# Mutating a minibinder against an AbiEii/AbiGii family toxin

The starting design is an 88-residue minibinder that lays its first helix across the target, a bacterial nucleotidyl transferase of the AbiEii/AbiGii toxin family.

Target: MRKMATHDNIRFYEEILYPFQDEICHLIKNDNFYLSGGTCLSRFYYQHRYSDDLDFFYDGLNGSKEGFTIESREISKRISEKNRVEIEIDREYFKRIYVYKDKTPLKIEFVYENYKNIGDRQKHNEILIDTKQNLCANKITAIYDRKTVKDFIDLYYLMKEFNFDQAAVWAKEKMTLLDYEGLSIVFADNTLEGEVLLIKKIDINDFNIFKEKLIGQMFEYAKNSR

Starting design: MKRVKRFRLAVFLSRNRDKLEGENRELFDFLLDLIENGKIKDEQFTPIFAYSYRFLLFGGISYDEFIEDIENYLKTGDEEYLDEYDFF

Structure prediction before any mutation:
Amino acid sequence: MRKMATHDNIRFYEEILYPFQDEICHLIKNDNFYLSGGTCLSRFYYQHRYSDDLDFFYDGLNGSKEGFTIESREISKRISEKNRVEIEIDREYFKRIYVYKDKTPLKIEFVYENYKNIGDRQKHNEILIDTKQNLCANKITAIYDRKTVKDFIDLYYLMKEFNFDQAAVWAKEKMTLLDYEGLSIVFADNTLEGEVLLIKKIDINDFNIFKEKLIGQMFEYAKNSR
Amino acid sequence: MKRVKRFRLAVFLSRNRDKLEGENRELFDFLLDLIENGKIKDEQFTPIFAYSYRFLLFGGISYDEFIEDIENYLKTGDEEYLDEYDFF
Repeated sequence: MRKMATHDNIRFYEEILYPFQDEICHLIKNDNFYLSGGTCLSRFYYQHRYSDDLDFFYDGLNGSKEGFTIESREISKRISEKNRVEIEIDREYFKRIYVYKDKTPLKIEFVYENYKNIGDRQKHNEILIDTKQNLCANKITAIYDRKTVKDFIDLYYLMKEFNFDQAAVWAKEKMTLLDYEGLSIVFADNTLEGEVLLIKKIDINDFNIFKEKLIGQMFEYAKNSR
Repeated sequence: MKRVKRFRLAVFLSRNRDKLEGENRELFDFLLDLIENGKIKDEQFTPIFAYSYRFLLFGGISYDEFIEDIENYLKTGDEEYLDEYDFF
């Protein structure tokens, strides 16, 4: 479900959640982690929608698997000295915590990655942020696994700068469950799932044309990768 | 199926197990344990996860039968144990 953000939504994100996200970013203090995911895309590139979570990816090429575990736990401990932390998942390649400021929860994920970066990461808000090229590759990978409204809206903006063939080259090594038969089950209908709070208005007809084209490109890519 | 790096699948399984219930969640935990215990050789990785994905999509055998197929494949290296979904 897509809807334009209300005045109350704008106040919550701009006065409460985004300042809280910034406080967390200042506590990372480790250049092996960079901000990625929907919040990176929405806050630092397109300002097209609101985004709730923080996704910090670990640069495994310059760090190590063991470093990911140690360093993510050090960050979690540092955060816990200032805010209540609930650890939901703590595994070798992935960590999910919830951090609270008063009653406001913030989901934070730490994600191991060991792929060469495309482009040069920039520093914003005392944290390295991911590149649009890497974000595009990650979003292409994600839509083979799920059909969320947020992902398709993010790609609607990204695909104005990048075409599918280019993005597929970048995503090639990252695809986890590329299977034509599986894709046919997920996309038995083309109805997208989940919700999004929009900052920028989207032409519904233009978006639906984009959506159907992108789904077709996904099927062609999966078919040719059989 | 393309060859998938084990850390990438471990991330996927870890991130998404909460969305599942029952035997499907048990499958994700089983696969995570295989990855993290180091029981899977790199060349075994892709066949096991392709078979697991097909099991989730199609079923047709019990979870116990599925686990037995994986374990027999790991013991013998014989991919014929992973044959259930080879026809359409």

Binder helix 1 meets the target's aromatic Y93 and F94 and acidic D55 and E109. Helix 2 sits beside target R91, while helix 3 reaches target D179 and I185. All structures and changes in binding here are computed, not measured. The starting design is the first running best.

## R15->K and E36->Q

Binder R15, in helix 1, forms salt bridges with target D55 and E109. E36, in helix 2, pairs with target R91. What do R15->K and E36->Q do to affinity?

Prediction: They reduce it sharply, and no reliable bound structure emerges. Lysine may not span both acids, and glutamine lacks the charge to pair with R91, but either mutation could be responsible.

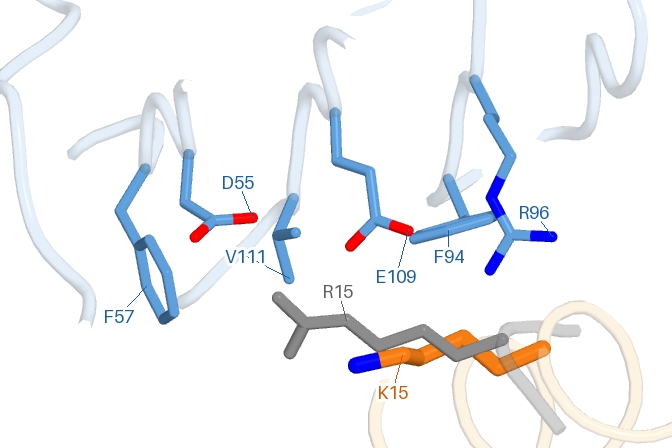
R15->K near target D55, F94 and E109, with the old side chain gray, the new one orange and target residues blue. Throughout, dashed lines are the polar contacts of just the one model drawn; the discussion ignores those that don't recur across predictions.

## R8->M and D18->N

In helix 1, R8 hydrogen-bonds to the backbone of target K174, and D18 pairs with target R96 near the like-charged E88. Do R8->M and D18->N make a better or a worse binder?

Prediction: A much worse binder, with no dependable placement. Losing the hydrogen bond and salt bridge may outweigh any relief from repulsion.

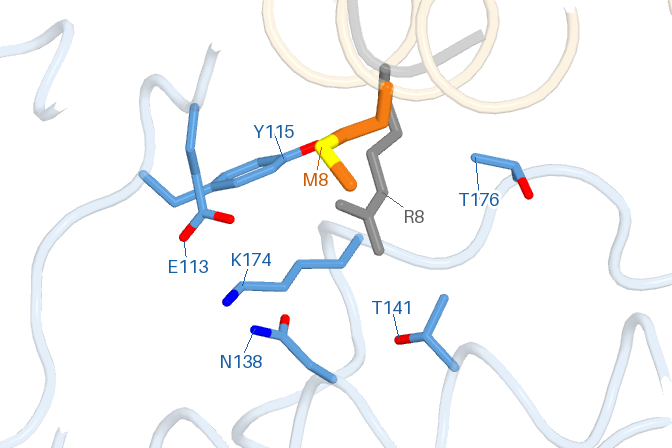
R8->M, overlaid on the earlier pose, near target Y115, K174 and T176.

## R15->Y

Besides bridging target D55 and E109, binder R15 rests against target F94. Is R15->Y deleterious to binding?

Prediction: Yes, severely, and the binding mode becomes uncertain. A neutral ring probably cannot replace a positive charge beside those acids.

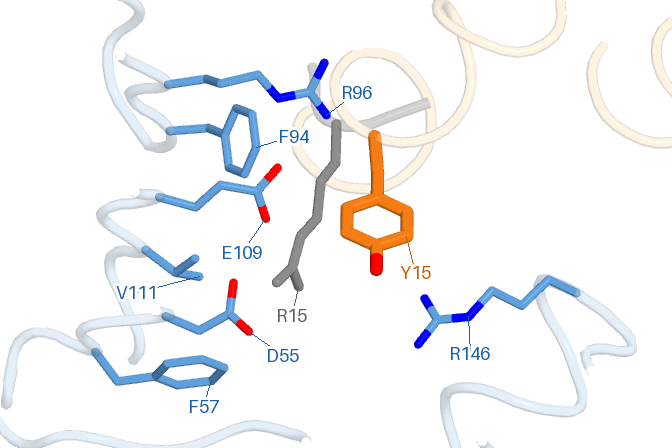
R15->Y among target D55, F94, R96 and E109.

## V11->F and E36->S

Binder V11, in helix 1, nestles against target Y93 and V111, while E36 pairs with target R91. Is binding better after V11->F and E36->S?

Prediction: No, it is far worse, with no convincing complex. Phenylalanine may crowd a space suited to valine, and serine gives up a salt bridge. Their effects cannot be separated.

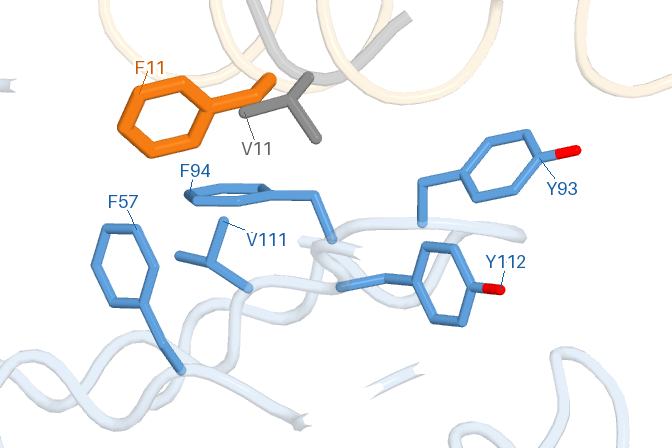
V11->F beside target Y93, F94 and V111.

## Y53->I

Binder Y53, in helix 3, only grazes target L177, D179 and G182. Where does Y53->I belong: stronger binder, weaker binder or no change?

Prediction: Essentially no change. Isoleucine makes no lasting contact, and tyrosine apparently contributes little in this pose. The starting design remains the running best.

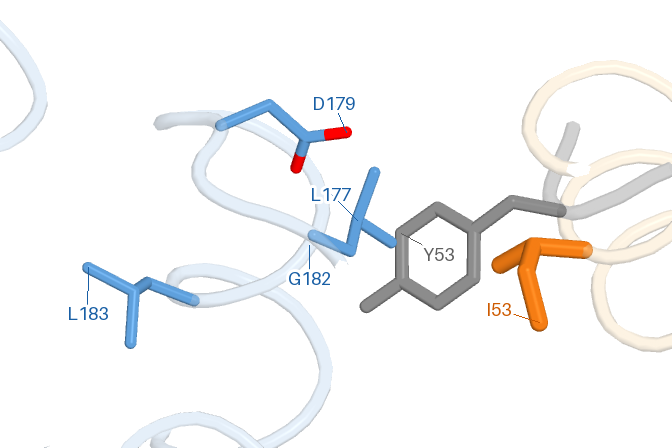
Y53->I near target L177, D179 and G182.

## F49->Y and R54->Y

In helix 3, F49 has no stable contact with the target, and R54 forms a salt bridge with target D179. Imagine a variant differing only by F49->Y and R54->Y. How does its affinity compare?

Prediction: Much higher, and this variant becomes the running best. The binder shifts, with Y54 lying against target L178 and Y49 brushing M175. Binder R6 gains a salt bridge to target E92 and K5 a hydrogen bond to N114, while L57 leaves target I185. Hydrophobic packing and the new seating may explain the gain, but neither mutation can be credited alone.

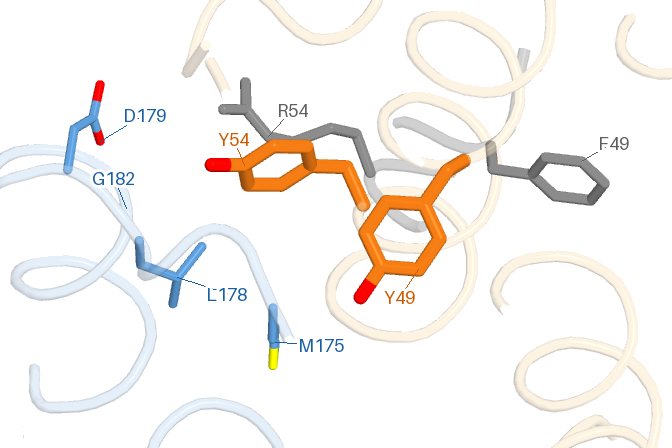
R54->Y and F49->Y near target M175, L178 and D179, with the old binder overlaid on the new pose.

## F7->Q and K19->W

In helix 1, F7 lies against target Y93 and the stretch from Y112 to Y115. K19 pairs with target D145 near the positive R146. What do F7->Q and K19->W do to affinity?

Prediction: They reduce it. Q7 keeps Y93 and Y112, bonding to the latter's backbone, but loses the rest of the stretch. W19 trades the salt bridge for contact with R146. Either loss could matter.

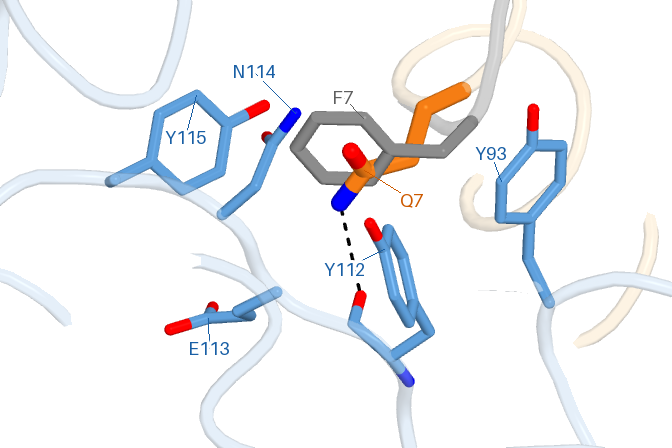
F7->Q beside target Y93 and Y112 to Y115.

## R8->D and Y53->L

Binder R8 bonds to the backbone of target K174. Y53 now bonds to the backbone of target Y144 and touches D145, M175 and L178. Do R8->D and Y53->L give a better or a worse binder?

Prediction: A far worse binder. D8 bonds to target Y115 instead, L53 finds no consistent partner, and binder R6 loses its bonds to target E92 and Y93. Giving up the backbone bonds plausibly contributes.

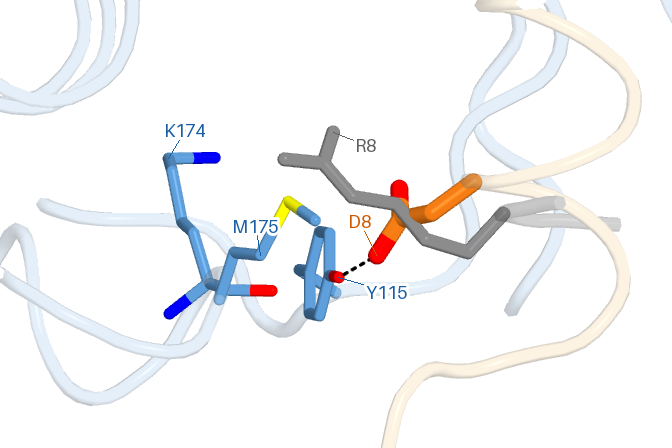
R8->D near target Y115, K174 and M175.

## R15->E

Binder R15 still bridges target D55 and E109, and lies against F94 and V111. Does R15->E harm binding?

Prediction: Yes, greatly, leaving no trustworthy pose. Glutamate probably repels the acids that arginine attracts.

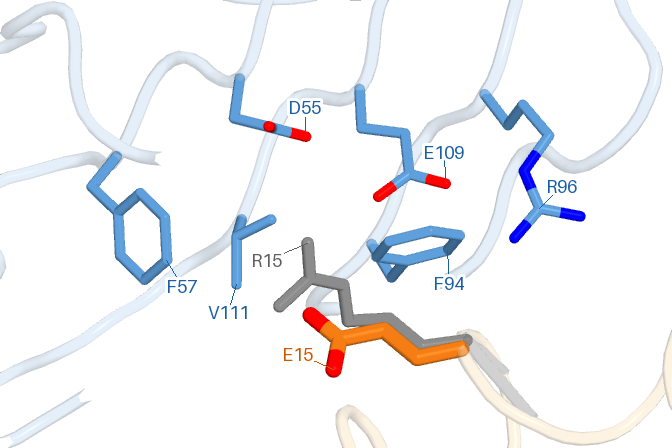
R15->E, overlaid on the earlier pose, near target D55, F94 and E109.

## Y53->E

Binder Y53 bonds to the backbone of target Y144, its ring against D145, M175 and L178. Is binding better after Y53->E, or not?

Prediction: Better, yes, and Y53->E joins F49->Y and R54->Y in the running best. E53 hydrogen-bonds to target T176 and the L177 backbone while still touching L178. Binder Y54 also gains hydrogen bonds to target D179. This hold on the loop seems to outweigh the like charge of nearby D145.

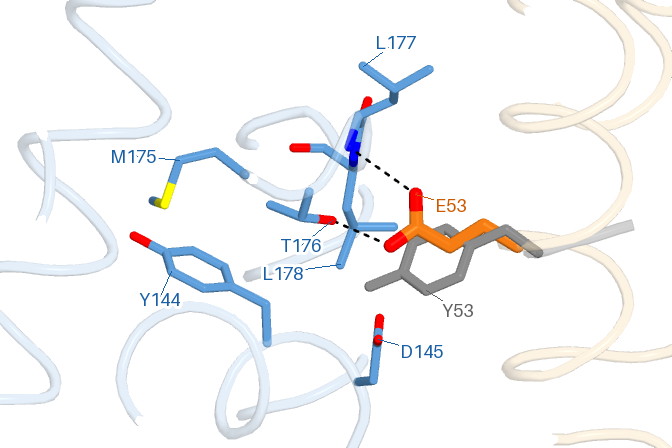
Y53->E among target Y144, D145 and M175 to L178.

## E53->V

Binder E53 bonds to target T176 and the L177 backbone. Does E53->V count as stronger binding, weaker binding or no change?

Prediction: Weaker binding. Valine touches only target D145, and binder Y54 loses its bonds to target D179. The likely cause is that a nonpolar side chain cannot hydrogen-bond to the loop.

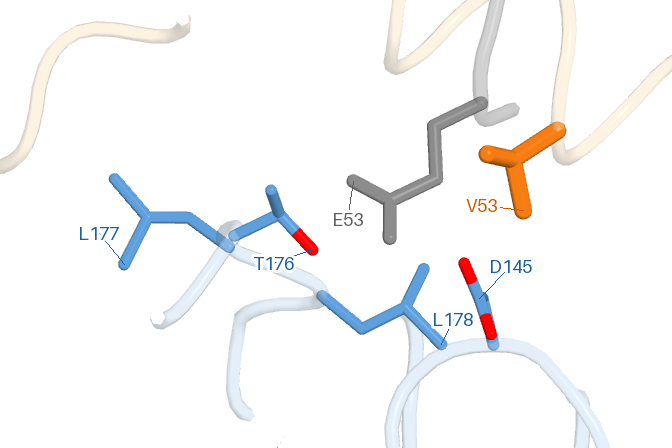
E53->V near target D145, T176, L177 and L178.

## R8->H

Binder R8 now hydrogen-bonds to the backbones of target E173, K174 and M175. If R8->H is the only difference from the running best, how does affinity compare?

Prediction: It is lower. Histidine bonds to target Y115 and touches M175, but the backbone bonds are gone. It probably lacks arginine's reach and spread of hydrogen-bond donors.

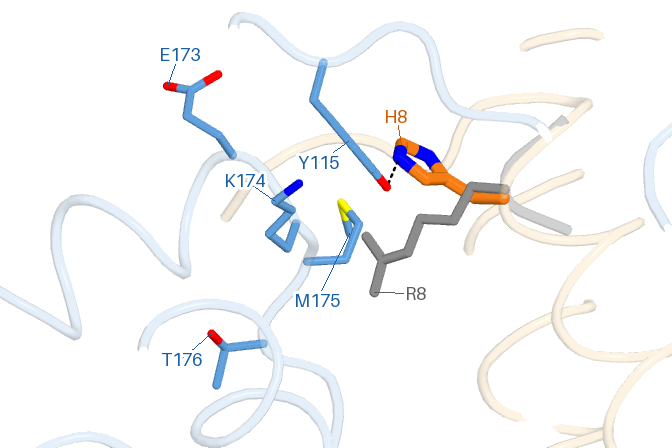
R8->H beside target Y115 and E173 to T176.

## L32->I and E53->L

Binder L32, in helix 2, leans on target R91, while E53 bonds to target T176 and L177. What do L32->I and E53->L do to affinity?

Prediction: They reduce it greatly. I32 still meets R91, whereas L53 touches target L178 without bonding to the loop, and binder Y54 loses its own contact with L178. Position 53 is the likelier cause, given the valine result, though this variant does not isolate it.

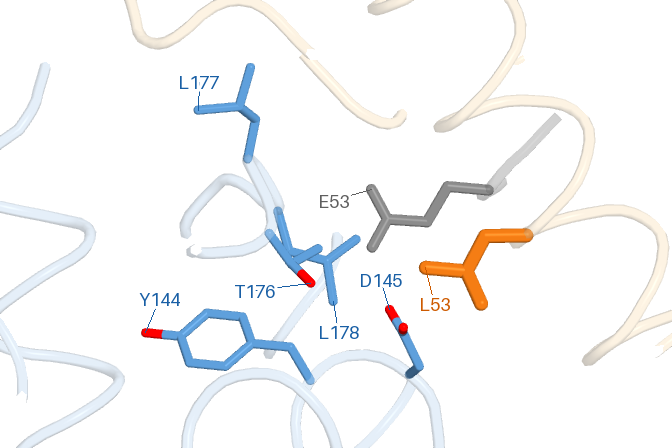
E53->L near target D145, T176, L177 and L178.

## R8->D and L57->H

Binder R8 holds the target backbone from E173 to M175, and L57, in helix 3, touches target D145 and L178. Is the binder better or worse with R8->D and L57->H?

Prediction: Worse. D8 again turns to target Y115, while H57 bonds to the D145 backbone and touches V186. These contacts apparently fail to compensate, as aspartate cannot donate hydrogen bonds to backbone carbonyls.

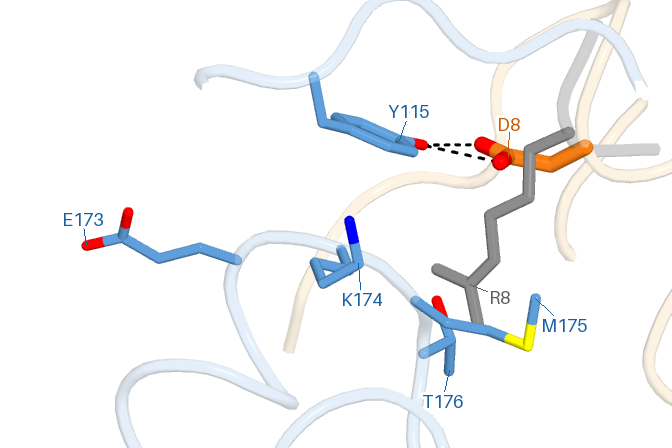
R8->D beside target Y115 and E173 to T176.

## R8->L

Along with its backbone bonds, binder R8 lies against target K174. Is R8->L deleterious to binding?

Prediction: Yes, strongly. Leucine touches target Y115, K174 and T176, but the binder shifts and its R6 loses the bonds to target E92 and Y93. Packing alone seems a poor substitute for arginine's hydrogen bonds.

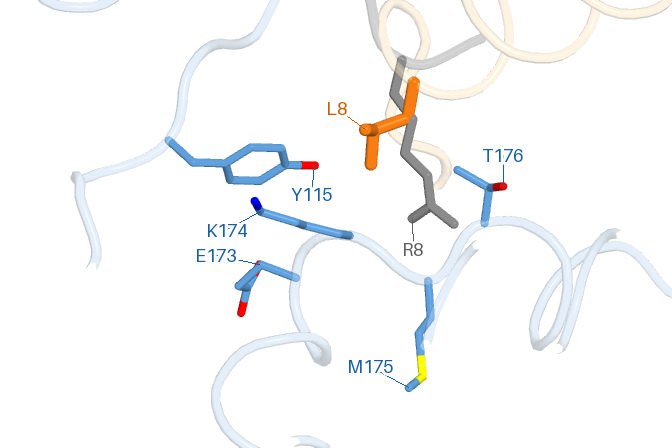
R8->L near target Y115, K174 and T176.

## What this target wants from a binder

The best design overall carries F49->Y, Y53->E and R54->Y. It is predicted to bind far better than the start, with a confidently modelled interface.

Final design: MKRVKRFRLAVFLSRNRDKLEGENRELFDFLLDLIENGKIKDEQFTPIYAYSEYFLLFGGISYDEFIEDIENYLKTGDEEYLDEYDFF

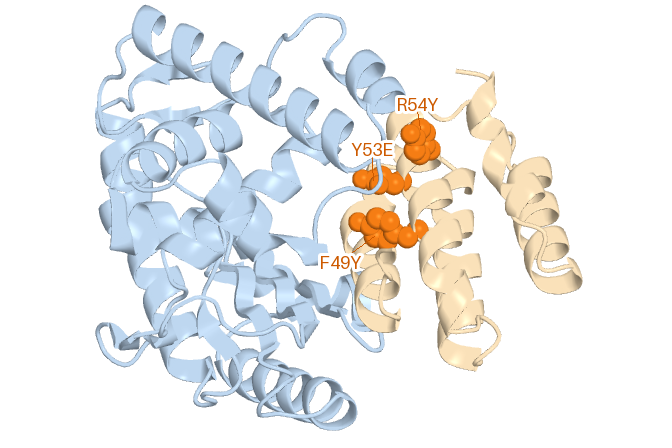
The final complex, with the target pale blue, the binder pale orange and side chains that differ from the start as orange spheres.

In binder helix 1, the predictions favor arginine at position 15, facing target D55 and E109, and at position 8, bonding to the target backbone from E173 to M175. They also lean toward an aromatic F7 and a compact V11 against target Y93, and an acidic E36 in helix 2 beside target R91, although that evidence comes only from paired mutations.

In helix 3, they favor tyrosines at 49 and 54, tested only together. In the resulting pose, they prefer glutamate at 53, hydrogen-bonding to the target loop at T176 and L177.

The changes to avoid, by these predictions, are replacing R8 or R15 and exchanging E53 for a nonpolar side chain.